The starting design was an 86-residue helical minibinder set against glycoprotein 24A from Dictyostelium discoideum. Its first helix lay across the target's strands and neighbouring loops.

Target sequence: MVDLKITLVNEDGESTISGKGHPLPAPLIFPPIYIFRFTQYQTEGKLWDKNEFQIKSGKIEFDGEEYDIPESKGTWSKDDEENAIDVNLHLFRPPEKFFPKN

Starting sequence: MSEEGRREVRRIMMQAVAALRIIGSDGPEPRREADEVIRRLEEISPDDPERVARLFERLAREAKSPDIRRNARDLAERVRRVIARQ

A model of the two together, with the target as the first chain:
Amino acid sequence: MVDLKITLVNEDGESTISGKGHPLPAPLIFPPIYIFRFTQYQTEGKLWDKNEFQIKSGKIEFDGEEYDIPESKGTWSKDDEENAIDVNLHLFRPPEKFFPKN
Amino acid sequence: MSEEGRREVRRIMMQAVAALRIIGSDGPEPRREADEVIRRLEEISPDDPERVARLFERLAREAKSPDIRRNARDLAERVRRVIARQ
């Protein structure tokens, strides 16, 4: 079952990560960084070959909702202790529907 | 320190690295500063949260990048909250 999917377009084309994941609460605010954690996932595309990337456009699909990603940048990192991957996105207009304030 | 506290400090440190990498992508000067902070973070264990907090507090005062200073202030507070709960 896929409950989180992120599609990112860069100069090398379209890349995706999808699977079991959720947005992490308490994003960083300078720069605004939103973190999406995946515990089970599949990746496609060349963007994931680098740990840091520029993003021309993209889309986040979570819990039946969509958020379009404008031009931005991001990174990904591995959490070896929890066997997870974080996708960290610099988003100026946050997908607040994924980050409830309570 | 509890295992939960240790994991929380480790997550805060991972978030710091992610922020530094995004800040460092802005140019060669912020890259050099961000890389140095990452190197210092790699030398500190999450089992020593006081040392982590002190690094972030120093960065909040002394980093050249305004973004590093602001994030360090927030991250220091988060680490101090974990310490206080122990």
């Amino acid at each position: 079952m896929v409950d989180l999917k992120i599609t990112l377009v860069n100069e090398d084309g379209e890349s995706t990560i999808s699977g079991k994941g959720h947005p992490l609460p308490a994003p960083l605010i300078f720069p605004p960084i939103y973190i999406f954690r995946f515990t089970q996932y599949q990746t496609e595309g060349k963007l994931w070959d680098k740990n840091e990337f520029q993003i021309k456009s993209g889309k986040i699909e979570f819990d039946g909702e969509e958020y379009d990603i404008p031009e931005s940048k991001g990174t990904w990192s591995k959490d070896d202790e929890e066997n997870a991957i974080d996708v960290n996105l610099h988003l100026f207009r946050p997908p607040e529907k994924f980050f409830p304030k309570n | 320190m509890s295992e939960e506290g240790r994991r929380e400090v480790r997550r805060i440190m991972m978030q710091a690295v992610a922020a530094l990498r995004i800040i460092g992508s802005d140019g060669p000067e912020p890259r050099r500063e961000a890389d140095e902070v990452i190197r210092r973070l790699e030398e500190i264990s999450p089992d020593d949260p006081e040392r982590v907090a002190r690094l972030f507090e120093r960065l909040a005062r002394e980093a050249k990048s305004p973004d590093i200073r602001r994030n360090a202030r927030d991250l220091a507070e988060r680490v101090r909250r974990v310490i206080a709960r122990q």

Along helix 1, binder R10 and R11 faced an acidic target patch of D79, E81 and E82, while binder I22 rested on target I33 and H90. Binder R21 and R31 paired with target E52, and helix 4 met the target loop from A26 to F30. All structures and outcomes here came from computation, not experiment. Each variant was built on the template, meaning the best design so far.

The first variant combined M14N and I23H in helix 1, where M14 had leaned on target D79 and I23 on target P31. When these entered the template, predicted binding declined sharply. N14 only grazed D79, H23 found no lasting partner, and binder R11 lost its salt bridge to target E82. Lost packing at either site may have been responsible.

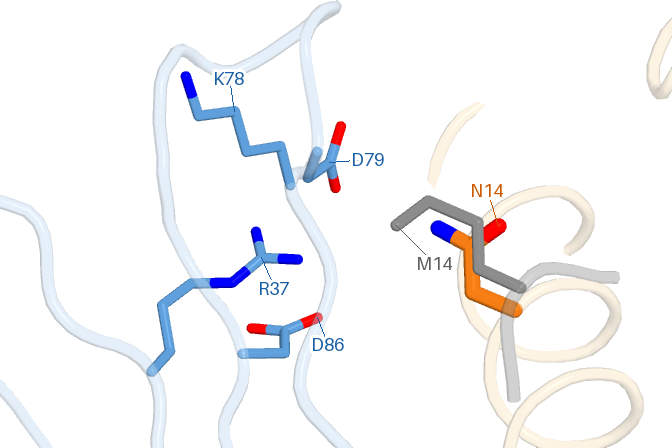
M14N beside target R37, K78, D79 and D86, with the old side chain gray, the new one orange and target residues blue. The close-ups each come from a single predicted structure, whose polar contacts are dashed; the text goes by what most predictions agree on, which may be fewer bonds.

R21N and I22Y came next. Binder R21 had paired with target E52, touched T75 and hydrogen-bonded to the N51 and W76 backbones, while binder I22 lay against target I33 and H90. The mutations greatly weakened predicted binding. The variant could not be placed reliably, so its contacts were unknown. Asparagine lacks arginine's reach and charge, and tyrosine may have been too bulky.

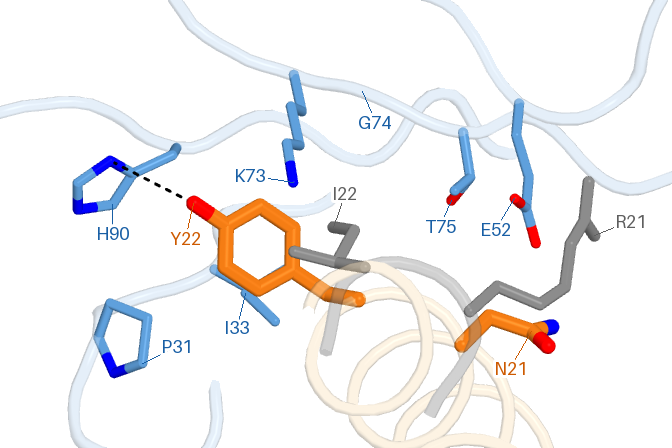
R21N and I22Y among target I33, E52, K73, T75 and H90.

A18S changed a helix 1 alanine resting on target N88, and D67E a helix 4 aspartate that skimmed target F30 and P31. This variant was expected to bind less tightly than the template. S18 hydrogen-bonded to N88 and E67 reached F30, but binder R78 lost its bond to the target P27 backbone. The new contacts perhaps failed to repay the cost of stripping water from polar groups.

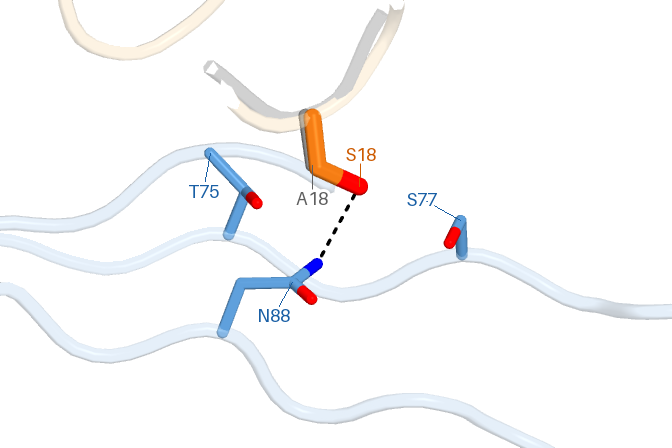
A18S with target T75, S77 and N88.

R10N and M14Y altered the arginine that bridged to target D79 and E81 and the methionine lying against D79. According to the prediction, the variant bound far worse than the template. No dependable binding geometry emerged. Lost charge pairing was a plausible cause, though the tyrosine's effect could not be separated from it.

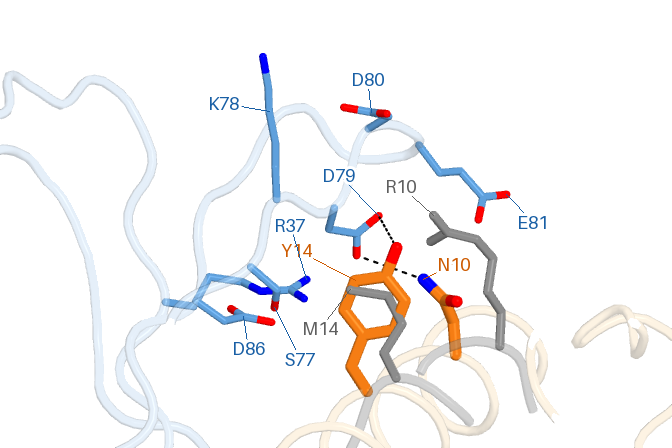
R10N and M14Y near target R37, D79, E81 and D86.

R11Q was paired with M14R. Binder R11 had formed a salt bridge with target E82 but sat near the positive target R37, and binder M14 had simply touched target D79. With both mutations introduced, modelled binding improved, and this became the template. Q11 hydrogen-bonded to R37, and binder R7 took over E82. R14 formed salt bridges with target D79 and D86 and hydrogen bonds with S77 and the K78 backbone. That network probably outweighed R14's own closeness to R37.

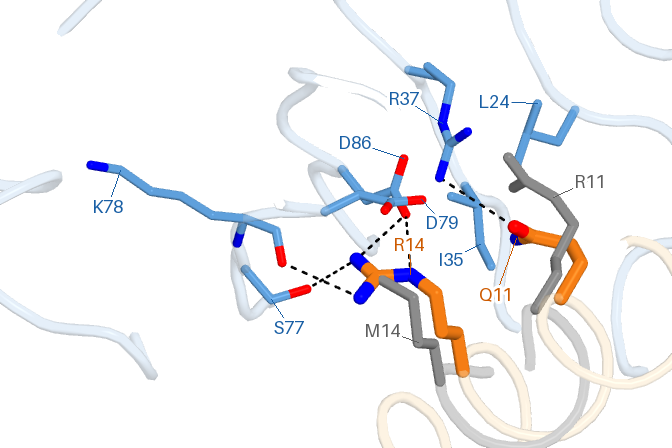
R11Q and M14R with target R37, S77, K78, D79 and D86.

R10H, on its own, replaced the binder arginine paired with target D79 and E81. It weakened computed binding severely. H10 still lay against E81, but the salt bridges were gone. Histidine is shorter and mostly neutral, which suggested that this acidic patch needed a long, positive side chain.

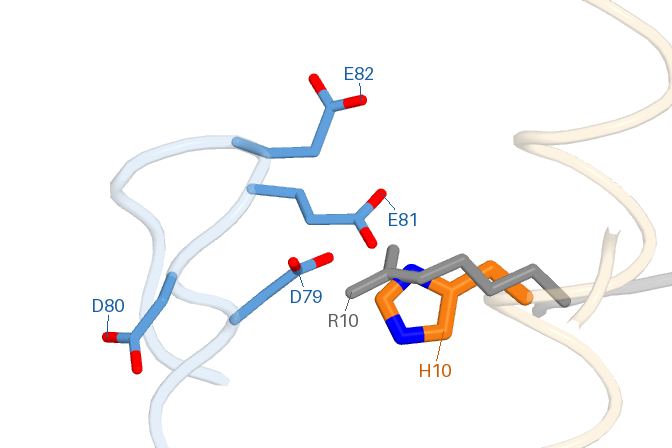
R10H facing target D79, D80, E81 and E82.

R10Y changed the same arginine, together with D26E at the far end of helix 1, where D26 had paired with target K73. This variant was expected to bind much less tightly than the template. Y10 touched target E81 without salt bridges, and E26 hardly engaged K73 despite keeping its charge. A new hydrogen bond from binder Q11 to target D79 apparently could not compensate.

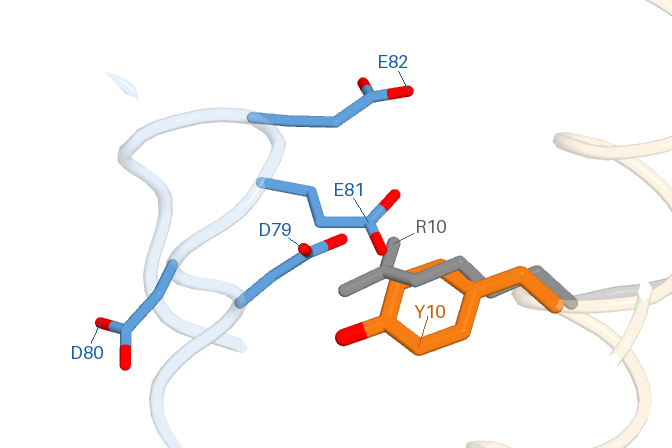
R10Y beside target D79, D80, E81 and E82.

R70A shortened a helix 4 side chain that lay against target F30. By the prediction, the variant bound about as well as the template, which was kept. A70 still touched F30, so arginine's length and charge seemed dispensable there.

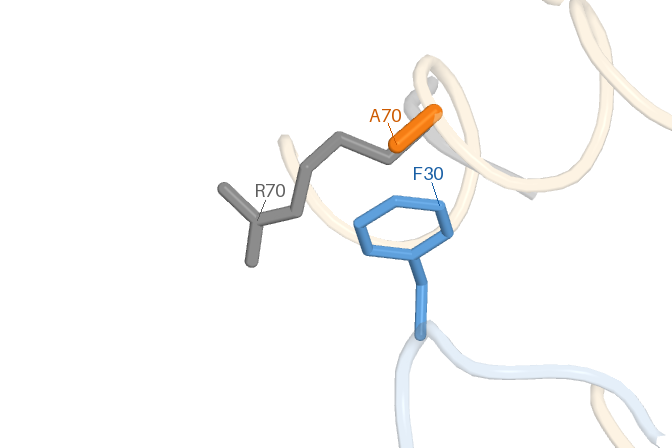
R70A next to target F30.

Q15H replaced a helix 1 glutamine that, in this template, touched target I35 and hydrogen-bonded to the target A26 backbone. When it was introduced, predicted binding held roughly steady, and the mutation was not carried forward. H15 lost the hydrogen bond but contacted target L28 as well as I35, possibly an even trade.

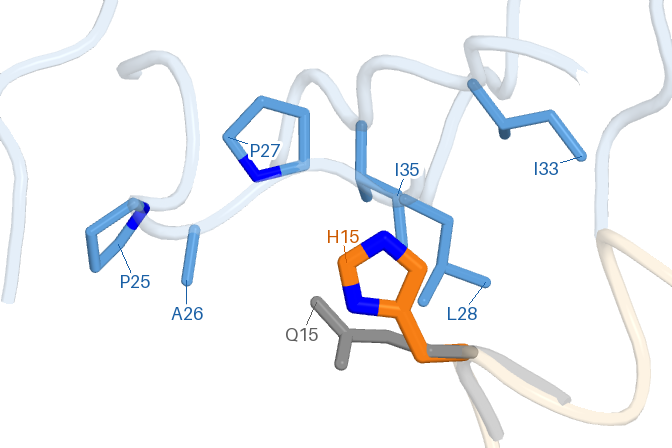
Q15H among target A26, L28, I33 and I35.

I22T put a smaller, polar residue where binder I22 had met target I33 and H90. It greatly weakened modelled binding. T22 kept I33 and touched target P31 and K73, but lost H90. Threonine probably covered this surface less well than the larger, nonpolar isoleucine.

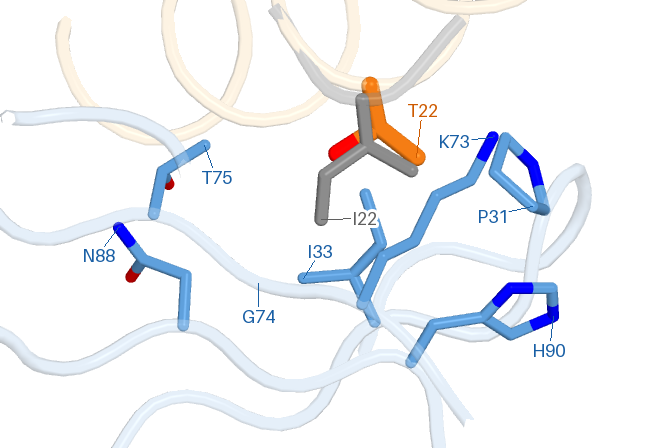
I22T with target P31, I33, K73 and H90.

I22K and D26L changed that same isoleucine and the binder aspartate paired with target K73. Taken together, they were expected to leave binding far weaker than the template's. The model gave no trustworthy placement. Adding a positive charge near K73 while removing its acidic partner could have turned attraction into repulsion.

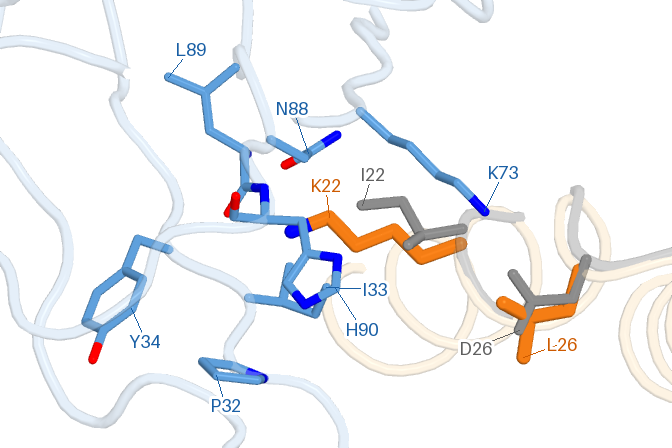
I22K and D26L, laid onto the template's pose, near target I33, K73, N88 and H90.

R14M restored methionine where binder R14 had engaged target S77, K78, D79 and D86. It came with E43G in helix 2, at a position with no regular target contact. According to the prediction, the variant bound worse than the template. M14 kept only its packing against D79, and G43 stayed out of contact. This supported a role for the arginine's network, although glycine may also have destabilized its helix.

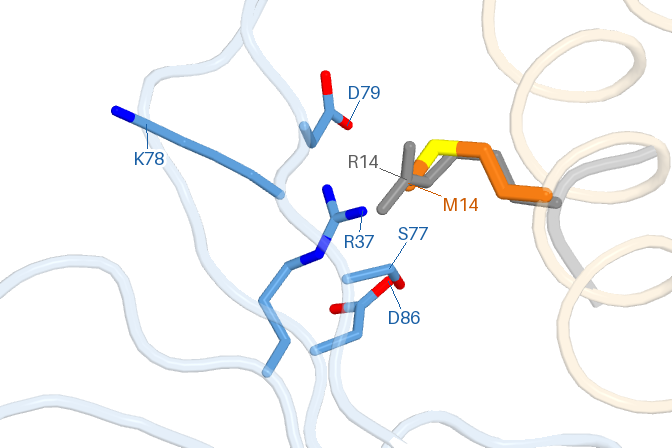
R14M with target R37, S77, K78, D79 and D86.

R10N and D67E were then combined. Binder R10 had bridged to target D79 and E81, and binder D67 now rested on target P31. With these in the template, computed binding declined steeply. N10 scarcely reached the acids, and E67 only brushed target F30. Binder Q11 also lost its bond to target R37, and binder L75 its contact with target L28. The missing arginine was the likeliest cause, given the R10H result.

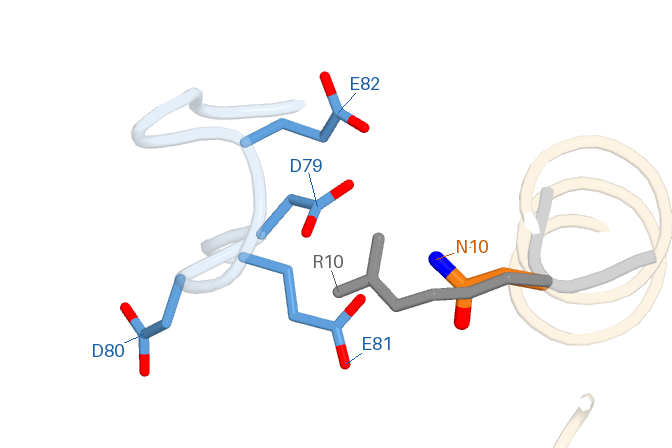
R10N facing target D79, D80, E81 and E82.

R10M and D26S replaced the binder residues paired with target D79 and E81 at one end of helix 1 and target K73 at the other. They weakened predicted binding by a wide margin. The complex was too uncertain to read contacts from. Methionine is long but uncharged and serine is neutral too, so both ends presumably lost their electrostatic hold.

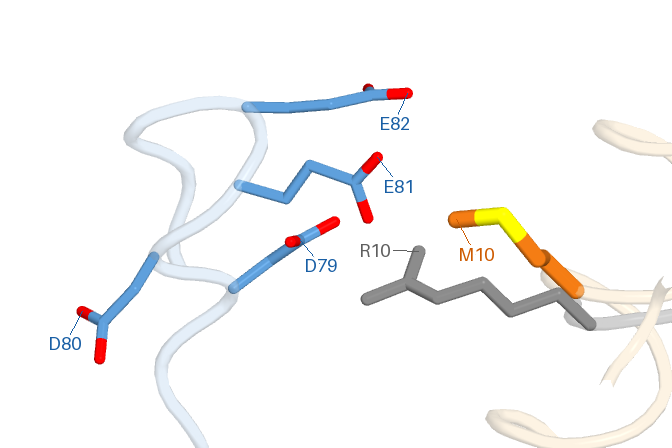
R10M near target D79, D80, E81 and E82.

Q15N shortened the binder glutamine that met target I35 and the A26 backbone, while D47S changed a binder loop residue lacking any consistent target contact. This variant was expected to bind more tightly than the template, and it took that role. N15 lay against target L28 and I35 without the backbone bond. Binder L75 left L28, and binder E3 came near the like-charged target E81. Asparagine may have fitted better, but H15 had touched the same residues without benefit, so the contacts did not explain the gain and D47S could have contributed.

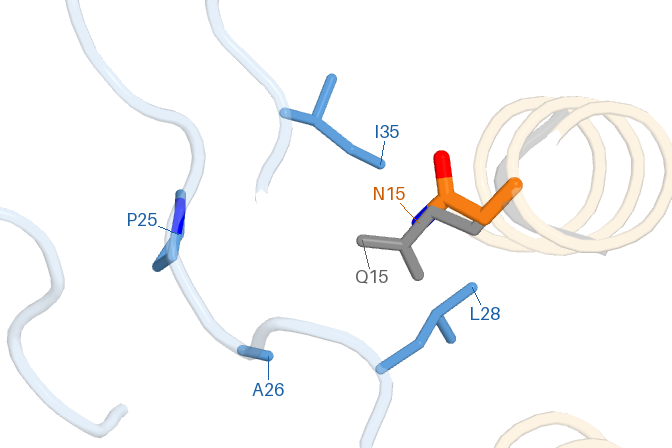
Q15N among target P25, A26, L28 and I35.

N71L replaced a helix 4 asparagine that lay against target F30 and hydrogen-bonded to its backbone. According to the prediction, the variant bound better than the template, and the mutation was kept. L71 made only glancing contact with target L28 and F30, while binder Q11 gained a hydrogen bond to target D86 and binder I22 reached target T75. Leucine may have suited the nonpolar loop or let helix 1 settle differently, but its own contacts explained little.

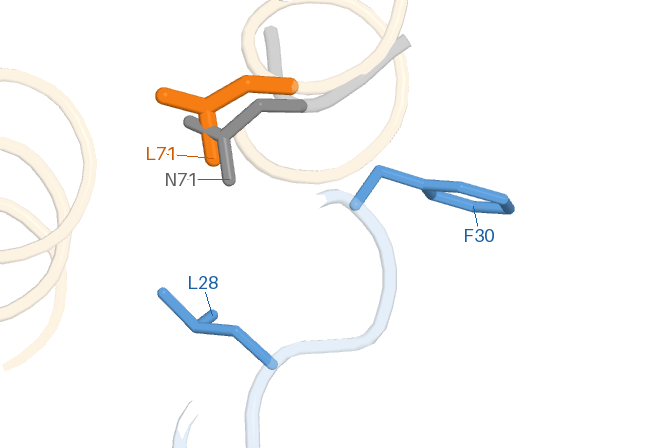
N71L beside target L28 and F30.

That variant was the best overall, carrying R11Q, M14R, Q15N, D47S and N71L. It was predicted to bind far better than the starting design, with a confidently modelled interface.

Final sequence: MSEEGRREVRQIMRNAVAALRIIGSDGPEPRREADEVIRRLEEISPSDPERVARLFERLAREAKSPDIRRLARDLAERVRRVIARQ

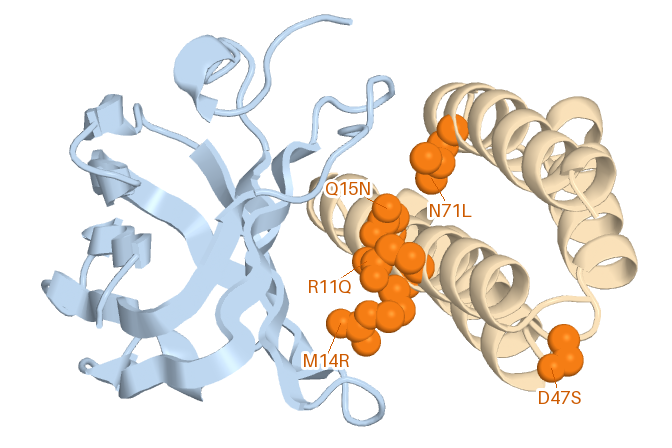
The whole final complex, with the target pale blue, the binder pale orange and side chains that differ from the start as orange spheres.

The predictions favored an interface carried by helix 1, with long, positive side chains facing the target's acids. Binder R10, paired with target D79 and E81, was the clearest case, since every variant that replaced it fared far worse. Arginine at binder position 14, alongside glutamine at 11, extended that network to target S77 and D86. Position 22 favored nonpolar isoleucine against target I33 and H90. The best design also kept a small A18 on target N88, R21 and R31 on target E52, and D26 on target K73, though none was tested alone.

Near the target's nonpolar L28 and F30, the predictions favored leucine at binder position 71, accepted alanine at 70, and preferred asparagine at 15 when it came with S47. They argued against removing charge at 10 or placing a small polar residue at 22. Less certainly, they also disfavored lysine or tyrosine at 22, neutral residues at 14, and any change that broke the salt bridges at 21 and 26.